# Antibody substitutions against an Algoriphagus response regulator receiver domain

The target is a response regulator receiver domain-containing protein from Algoriphagus.

Target sequence: MNEKLTIFYADDDLDDLEFFKLIIKQIGGNYEVVTHADGLELLEAINNPPPTPYLVFLDINMPKMNGLEVLKKLRESDKFKNLPVIMLSTTKDGPFVKQSLALGANYYVPKSSRFDELKQSIQHSLQMNWETFIPDHSNFTYSSN

Starting antibody Fv, numbered sequentially along each chain: VH: QVQLKQSDAELVKPGASVKISCKASGYTFDRYIMHWVKQKPEQGLDWIGYIIENDFGMKYNEKFKDKVTLTADKSSSTASMHLNSLTSEDSAVYFCKRRYNHIDYWGQGTTLTVSS VL: DILMTQSHKFMSTSVGDRVSITCKASQDIKYKAAWYQQKPGRSPKVLIYSASYRETGVPDRFTGSGSGTDFTLTISNVQSEDLTDYFCQQEYDIFRTFGVGTKLELK

Folding the sequences together gives this model.
Amino acid sequence: MNEKLTIFYADDDLDDLEFFKLIIKQIGGNYEVVTHADGLELLEAINNPPPTPYLVFLDINMPKMNGLEVLKKLRESDKFKNLPVIMLSTTKDGPFVKQSLALGANYYVPKSSRFDELKQSIQHSLQMNWETFIPDHSNFTYSSN
Amino acid sequence: QVQLKQSDAELVKPGASVKISCKASGYTFDRYIMHWVKQKPEQGLDWIGYIIENDFGMKYNEKFKDKVTLTADKSSSTASMHLNSLTSEDSAVYFCKRRYNHIDYWGQGTTLTVSS
Amino acid sequence: DILMTQSHKFMSTSVGDRVSITCKASQDIKYKAAWYQQKPGRSPKVLIYSASYRETGVPDRFTGSGSGTDFTLTISNVQSEDLTDYFCQQEYDIFRTFGVGTKLELK
Repeated sequence: MNEKLTIFYADDDLDDLEFFKLIIKQIGGNYEVVTHADGLELLEAINNPPPTPYLVFLDINMPKMNGLEVLKKLRESDKFKNLPVIMLSTTKDGPFVKQSLALGANYYVPKSSRFDELKQSIQHSLQMNWETFIPDHSNFTYSSN
Repeated sequence: QVQLKQSDAELVKPGASVKISCKASGYTFDRYIMHWVKQKPEQGLDWIGYIIENDFGMKYNEKFKDKVTLTADKSSSTASMHLNSLTSEDSAVYFCKRRYNHIDYWGQGTTLTVSS
Repeated sequence: DILMTQSHKFMSTSVGDRVSITCKASQDIKYKAAWYQQKPGRSPKVLIYSASYRETGVPDRFTGSGSGTDFTLTISNVQSEDLTDYFCQQEYDIFRTFGVGTKLELK
């Protein structure tokens, strides 16, 4: 039996949460998705396994605790210091991208307004070897080109 | 930029079926979830269900599962709702809507009158 | 299903007043509540999302508050165009249930 790899995703937009789950289902593979409508819920769930996280996607703009604050708390934890964290956000705003890298995110994925590009960006993120990937200013942000 | 234009009002007889359409214009039809909502006077708003045009998902409120069928056509950027076996309980205004990143886009509504 | 209850179908007020419209969820939905305004013959417009965040273009006189099960939309300095219908909606699950609405009328 193949163990499922658990992807965590936090976003306050229910439609984005639903769409992400359906994209992962369409991509296939041995994944399960745990979604949370805010960052605090994600932190509570991730600290109380099962399931154990394989990869985390974070939206930035969330009420209460935004994605950058969640990222900071994950990196302060000895248990999750090396957990791959991907920012999934509608903005390519330079300050947010720069802060995400400085806080220790592994990757920055702009939310595409096109389905095929969004799916491709998520699929690419699932295929990366995060143990060997070293993010820097030149490679940190997903680009379809 | 996204605009949702719904089909015209319908006056139909009990027992008939009807199709209410919602044509999206703007950049991308298949990136967003299309929701449908029923509104009867003085009874508020009922969520009917959703459909994604790219054909990997739809979900119905159980209350409407046997009444409503949702379809989508990417080539015409049109989502449609089929209502069967109409009764006076189906007389209402029906809306399509899309929400992305806290921005609501609503169709203008389609009034359905079921009258003998 | 999560039920959203607006206990007052009608509320009377005057231009310039402060009015509060309430909504109760049948279970804890945290801050996942929205408020909509609907004028006759038009589609609903979101005013407030996530209990207290104003949608773009919504005047400061509209304020949302509450969490858990109890939510309030407050309109300060009521204007004549505010005398219309208001609905709460839960955004806790995909079913997105609505309240039956509260009509704000001139006293």

All structures and effects described here come from computer predictions, with no experimental measurement.

## Variant 1

What does heavy-chain R99F do to the starting design?

Result: It is predicted to boost binding, and this variant becomes the template for further substitutions. Arg99 in CDR-H3 only grazes the target's Asp15, as does Phe99, while light-chain Ile94 gains contact with that aspartate. Any benefit may be indirect, since the phenyl ring makes no new contact itself.

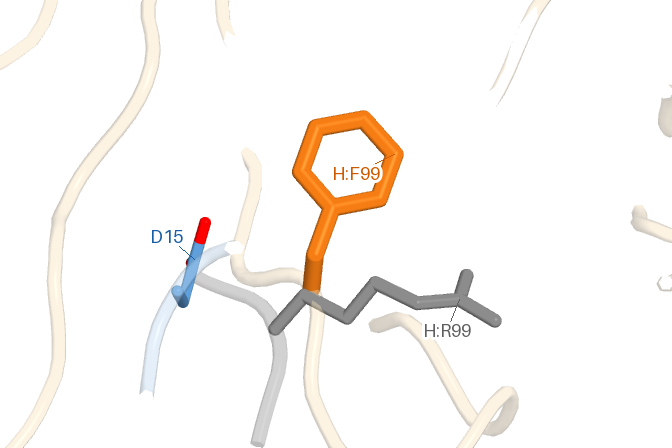
Heavy-chain R99F near the target's Asp15, with the old side chain gray, the new one orange and target residues blue. These views use one predicted model apiece and draw its polar contacts as dashes; the text follows the consensus of the predictions, so the two can differ.

## Variant 2

How do heavy-chain H35K, F56I and F99H fare with light-chain Y53Q?

Result: The variant scores far below the template and is dropped. Lys35 replaces histidine's hydrogen bond to the target's Asp15 with a salt bridge, and His99 remains peripheral. Ile56 keeps little of phenylalanine's packing against the target's Leu22, Gln26 and Phe115, and Gln53 gives up tyrosine's contact with the target's Pro63. Losing these broad aromatic surfaces may outweigh the new charge pair.

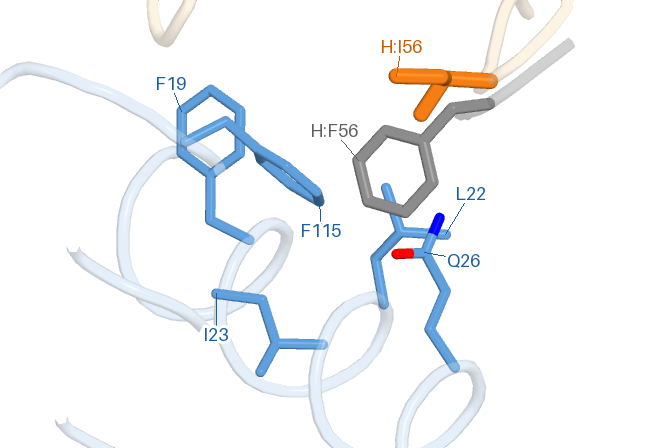
Heavy-chain F56I with the target's Phe19, Leu22, Ile23, Gln26 and Phe115.

## Variant 3

What happens with heavy-chain F99K alone?

Result: Predicted binding is weaker, so Phe99 stays. Despite its complementary charge, lysine merely brushes the target's Asp13 and Asp15. Heavy-chain Asn101 and His102 lose their hydrogen bonds to the target's Asp13 and Asp12, and light-chain Ile94 leaves Asp15. Position 99 seems to act through the residues around it.

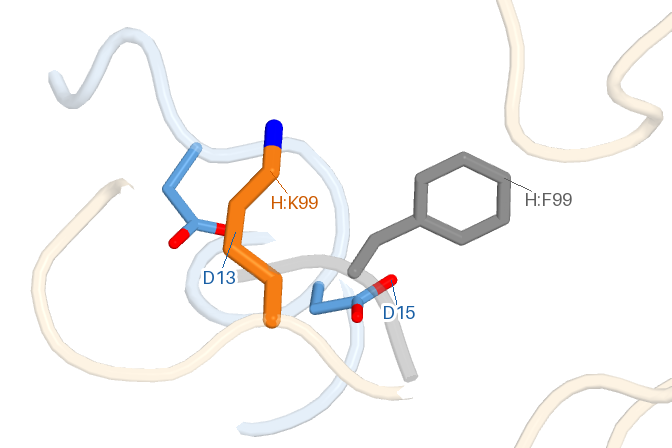
Heavy-chain F99K beside the target's Asp13 and Asp15.

## Variant 4

How does heavy-chain D30L affect the template?

Result: It is predicted to diminish binding sharply and is not kept. Asp30 in CDR-H1 lightly contacts the target's Phe19 and Phe115, whereas Leu30 only skims the target's Ser113. Heavy-chain Thr28 loses its hydrogen bond to the Ser113 backbone, while heavy-chain Arg31 gains one and meets Phe19. The loop appears to settle differently, though these exchanges hardly explain so large a drop.

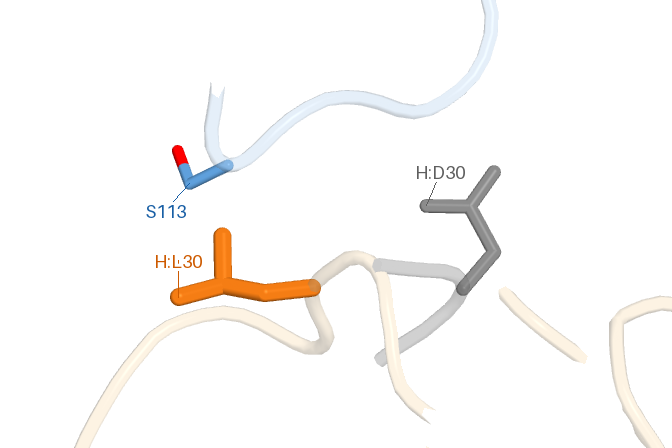
Heavy-chain D30L near the target's Ser113, with the old binder laid onto the new pose.

## Variant 5

What comes of heavy-chain I33Y and I52W with light-chain K32F and Y92L?

Result: Predicted binding is far weaker, and the template stands. The variant cannot be placed reliably, so its contacts are unknown. In the template, both isoleucines lie against the target's Phe19, Lys32 forms salt bridges with the target's Asp38 and Glu41, and Tyr92 is marginal. Larger rings may crowd the helix bearing Phe19, and Phe32 cannot pair with acids.

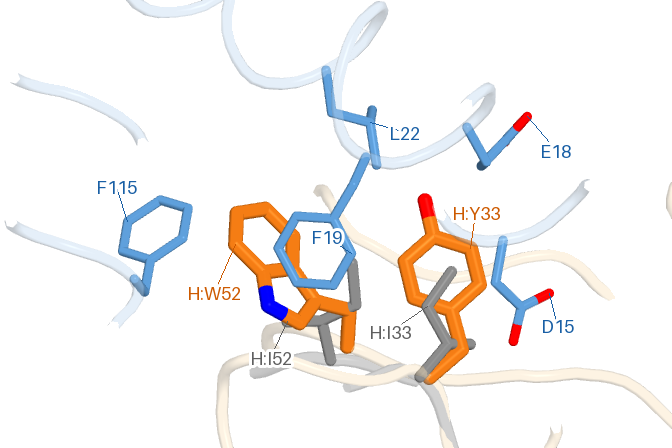
Heavy-chain I33Y and I52W laid onto the earlier design's pose, with the target's Asp15, Glu18, Phe19, Leu22 and Phe115.

## Variant 6

How do heavy-chain D30L, R31T, I52F and N101Y work together?

Result: They score far below the template and are discarded. No dependable complex emerges. Threonine is too short and neutral to reproduce Arg31's salt bridge to the target's Asp16, and the other substitutions alter residues near the target's Phe19 and Asp13. D30L has already fared poorly alone on this template, so the loss cannot be pinned on R31T.

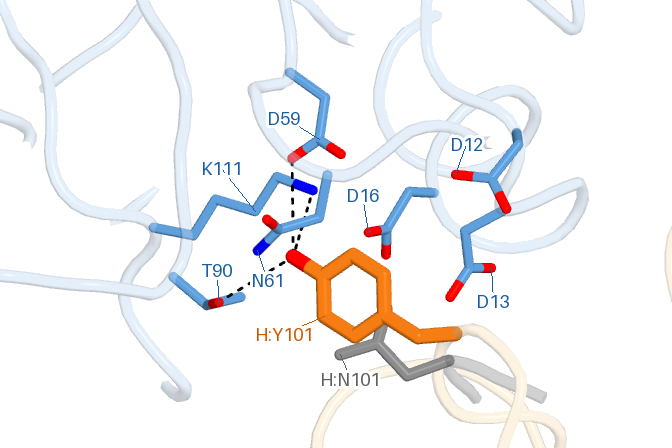
Heavy-chain N101Y with the target's Asp12, Asp13, Asp16, Asp59, Asn61, Thr90 and Lys111.

## Variant 7

What about heavy-chain D30Y and I33R with light-chain K30T and S50R?

Result: The set is predicted to diminish binding greatly, leaving the template unchanged. The binding arrangement is again uncertain. Ile33 normally rests against the target's Asp15, Glu18 and Phe19, where arginine offers a matching charge but may fit poorly. K30T removes the charge that pairs with the target's Glu41, while D30Y and S50R add bulk at lightly engaged positions.

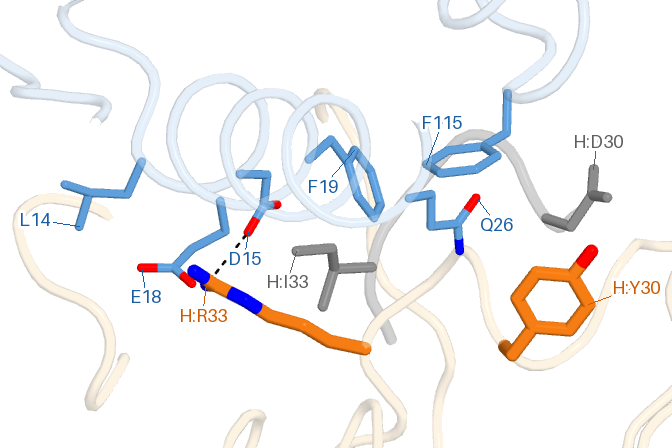
Heavy-chain I33R and D30Y with the target's Leu14, Asp15, Glu18, Phe19, Gln26 and Phe115.

## Variant 8

What is the effect of heavy-chain T28D?

Result: This variant scores above the template and replaces it. Thr28 hydrogen-bonds to the backbone of the target's Ser113; Asp28 instead bonds to the Phe115 backbone and lies against Arg114. Heavy-chain Arg31 also gains contact with the target's Phe115. A carboxylate suits a backbone amide near an arginine, which probably offsets its proximity to the target's like-charged Asp116.

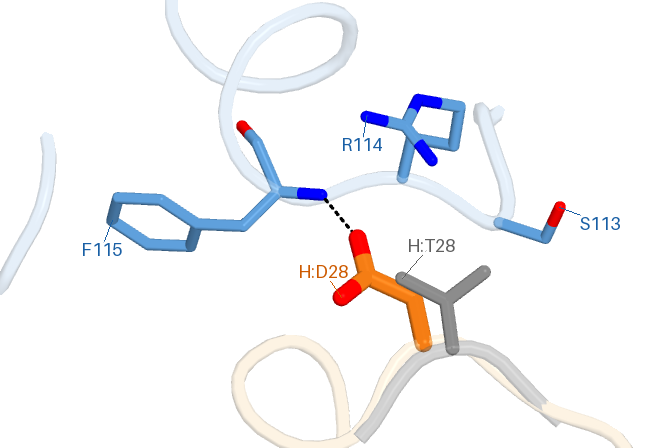
Heavy-chain T28D beside the target's Ser113, Arg114 and Phe115.

## Variant 9

How do heavy-chain F99K, Y100E and N101K fare alongside light-chain K30R?

Result: Predicted binding is stronger, and all four enter the template. Lys101 keeps asparagine's backbone hydrogen bond to the target's Asp13, adds salt bridges to Asp11, Asp12 and Asp59, and bonds to the Asn61 backbone. Light-chain Arg30 pairs with the target's Asp38 as well as Glu41.

Glu100 gives up tyrosine's hydrogen bond to the target's Asp16, and Lys99, unfavorable alone, remains peripheral. A long, positive side chain entering the aspartate cluster is the likeliest source of the gain, although N101K is not tested separately.

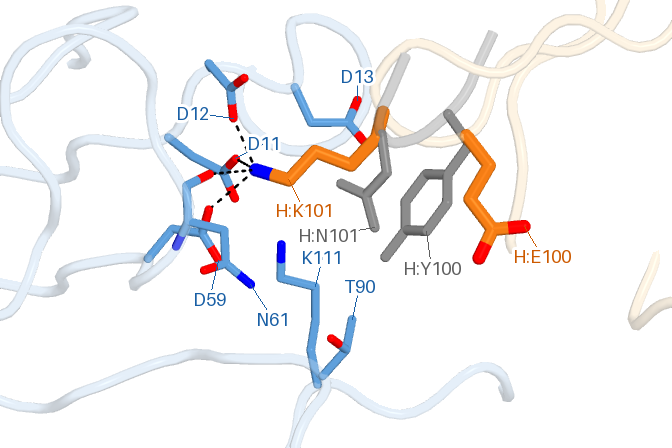
Heavy-chain N101K and Y100E with the target's Asp11, Asp12, Asp13, Asp59, Asn61, Thr90 and Lys111.

## Variant 10

What does light-chain I94M change?

Result: It scores about level with the template, which keeps Ile94. Both side chains contact the target's Leu14 from CDR-L3, and the longer methionine also reaches Glu18. Either hydrophobic residue seems adequate here.

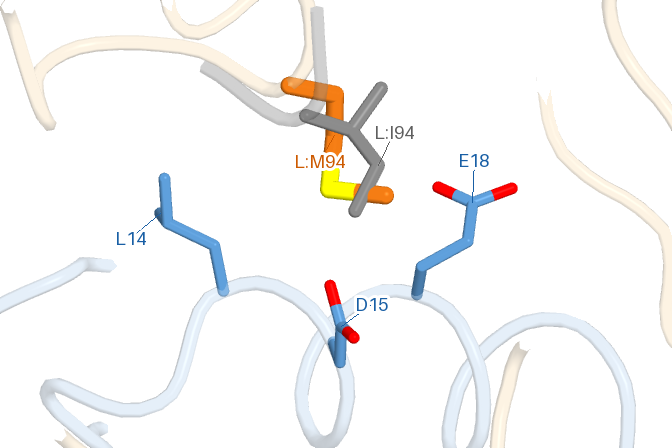
Light-chain I94M near the target's Leu14, Asp15 and Glu18.

## Variant 11

What follows from heavy-chain M58A?

Result: Predicted binding is essentially unchanged, and Met58 stays. Neither side chain engages the target consistently from this CDR-H2 position. Elsewhere, light-chain Tyr53 gains a hydrogen bond to the backbone of the target's Lys64 and light-chain Ile94 loses contact with the target's Leu14, with no evident net effect.

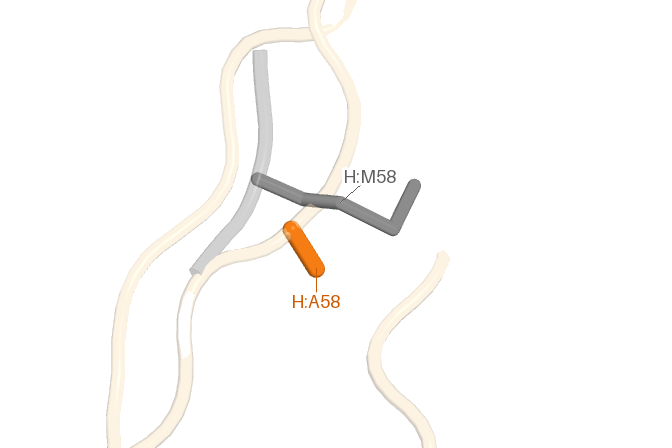
Heavy-chain M58A, with no target residue close enough to be drawn.

## Variant 12

How does light-chain Y31S compare?

Result: It scores much like the template and is not adopted. Tyr31 hydrogen-bonds to the target's Asp38 and lies against Pro63 and Lys64, whereas serine only just reaches Lys64. Neighbors may compensate: light-chain Arg30 gains a salt bridge to the target's Glu44, and light-chain Tyr53 bonds to the Lys64 backbone. A well-connected residue can still be replaceable.

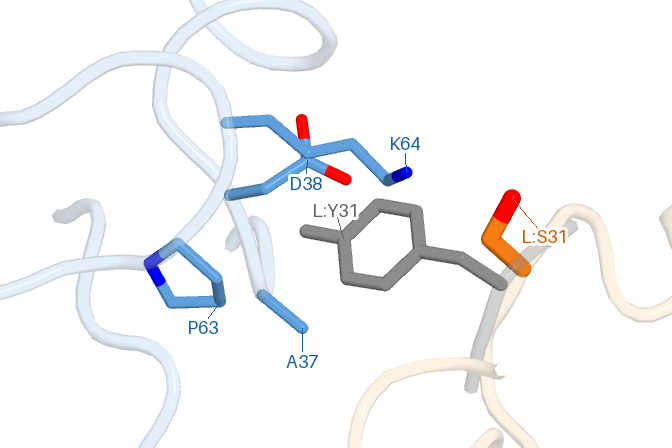
Light-chain Y31S with the target's Ala37, Asp38, Pro63 and Lys64.

## Variant 13

What happens when heavy-chain R31Y joins light-chain R30Y, Y31L and R96D?

Result: Predicted binding is much weaker, so none is retained. Heavy-chain Tyr31 contacts the target's Phe19, Arg114 and Phe115 but lacks arginine's salt bridge to Asp16. The light chain loses Arg30's salt bridges to the target's Asp38 and Glu41 and Arg96's to Asp15, while Leu31 and Asp96 disengage. Stripping positive charge from a binder facing so many acids plausibly explains the decline.

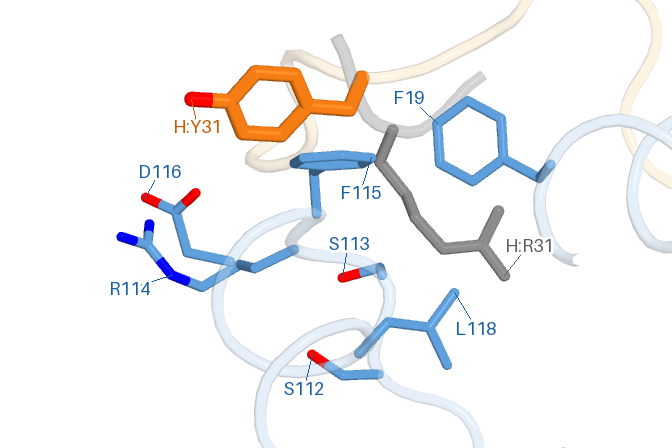
Heavy-chain R31Y with the target's Phe19, Ser112, Ser113, Arg114, Phe115, Asp116 and Leu118.

## Variant 14

How do heavy-chain D30L and N54A combine with light-chain K32N and A33V?

Result: Together they are predicted to boost binding and become the template. Leu30, like the aspartate before it, contacts the target's Phe115, a natural partner for a hydrophobic side chain. Positions 54 and 33 make no lasting target contact before or after. Asn32 surrenders lysine's salt bridges to the target's Asp38 and Glu41, but light-chain Tyr92 now hydrogen-bonds to Glu41, and light-chain Arg30 moves its Glu41 salt bridge to Glu44.

No single substitution can be credited. The contrast with D30L alone suggests that its effect depends on its surroundings, which now include heavy-chain Asp28.

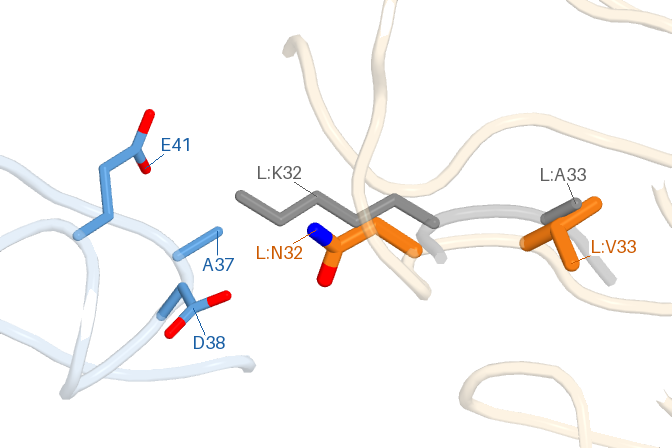
Light-chain K32N and A33V near the target's Ala37, Asp38 and Glu41.

## Variant 15

What do heavy-chain R31S and I33L do with light-chain Y31V and E91F?

Result: The variant scores far below the template and is set aside. Ser31 hydrogen-bonds to the backbone of the target's Ser113 and Phe115 but loses arginine's Asp16 salt bridge and broad packing. Leu33 preserves isoleucine's contacts, Val31 retains only the target's Lys64, and Phe91 packs more closely against the target's Leu14 than glutamate does. Because light-chain Tyr31 is replaceable in variant 12, losing heavy-chain Arg31 is the leading suspect.

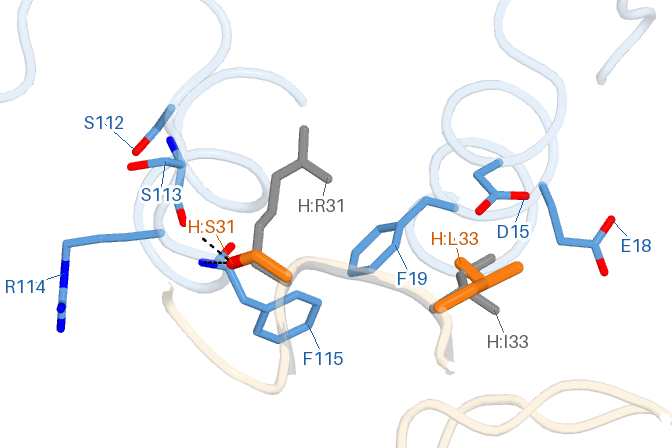
Heavy-chain R31S and I33L with the target's Asp15, Glu18, Phe19, Ser112, Ser113, Arg114 and Phe115.

## What the target wants

Variant 14 is the best design overall, scoring far above the start with a confidently predicted interface.

Final sequence: VH: QVQLKQSDAELVKPGASVKISCKASGYDFLRYIMHWVKQKPEQGLDWIGYIIEADFGMKYNEKFKDKVTLTADKSSSTASMHLNSLTSEDSAVYFCKRKEKHIDYWGQGTTLTVSS VL: DILMTQSHKFMSTSVGDRVSITCKASQDIRYNVAWYQQKPGRSPKVLIYSASYRETGVPDRFTGSGSGTDFTLTISNVQSEDLTDYFCQQEYDIFRTFGVGTKLELK

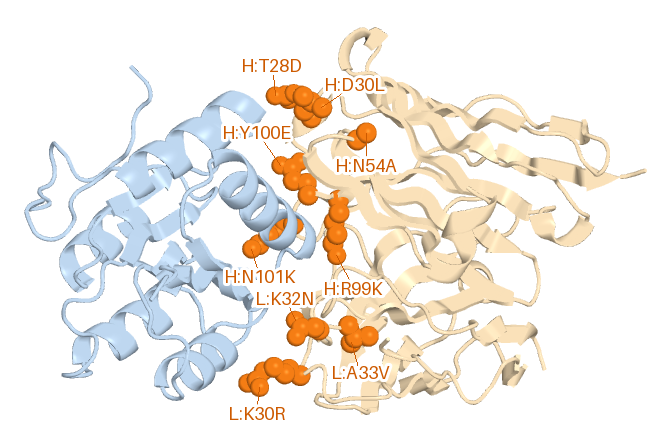
The whole final complex, with the target pale blue, the binder pale orange and side chains that differ from the start as orange spheres.

The predictions favor long, positive side chains that reach the target's acids. Heavy-chain Lys101 serves the cluster of Asp11, Asp12 and Asp59, heavy-chain Arg31 serves Asp16, light-chain Arg96 serves Asp15, and light-chain Arg30 serves Asp38 and Glu44. Near the target's Arg114 and the Phe115 backbone, the preference reverses, favoring aspartate at heavy-chain 28.

The target's hydrophobic patch around Phe19, Leu22, Ile23 and Phe115 appears to suit compact aliphatic residues at heavy-chain 33 and 52 and an aromatic ring at 56. Heavy-chain His35 and Tyr50 add hydrogen bonds to the target's Asp15 and Glu18. Heavy-chain 58 and light-chain 31 and 94 tolerate the single substitutions tried.

The predictions argue against replacing heavy-chain Arg31, enlarging heavy-chain 33 or 52, or adding positive charge that finds no partner, though most of this evidence comes from combined substitutions. Heavy-chain 30 and 99 are best judged together with their neighbors.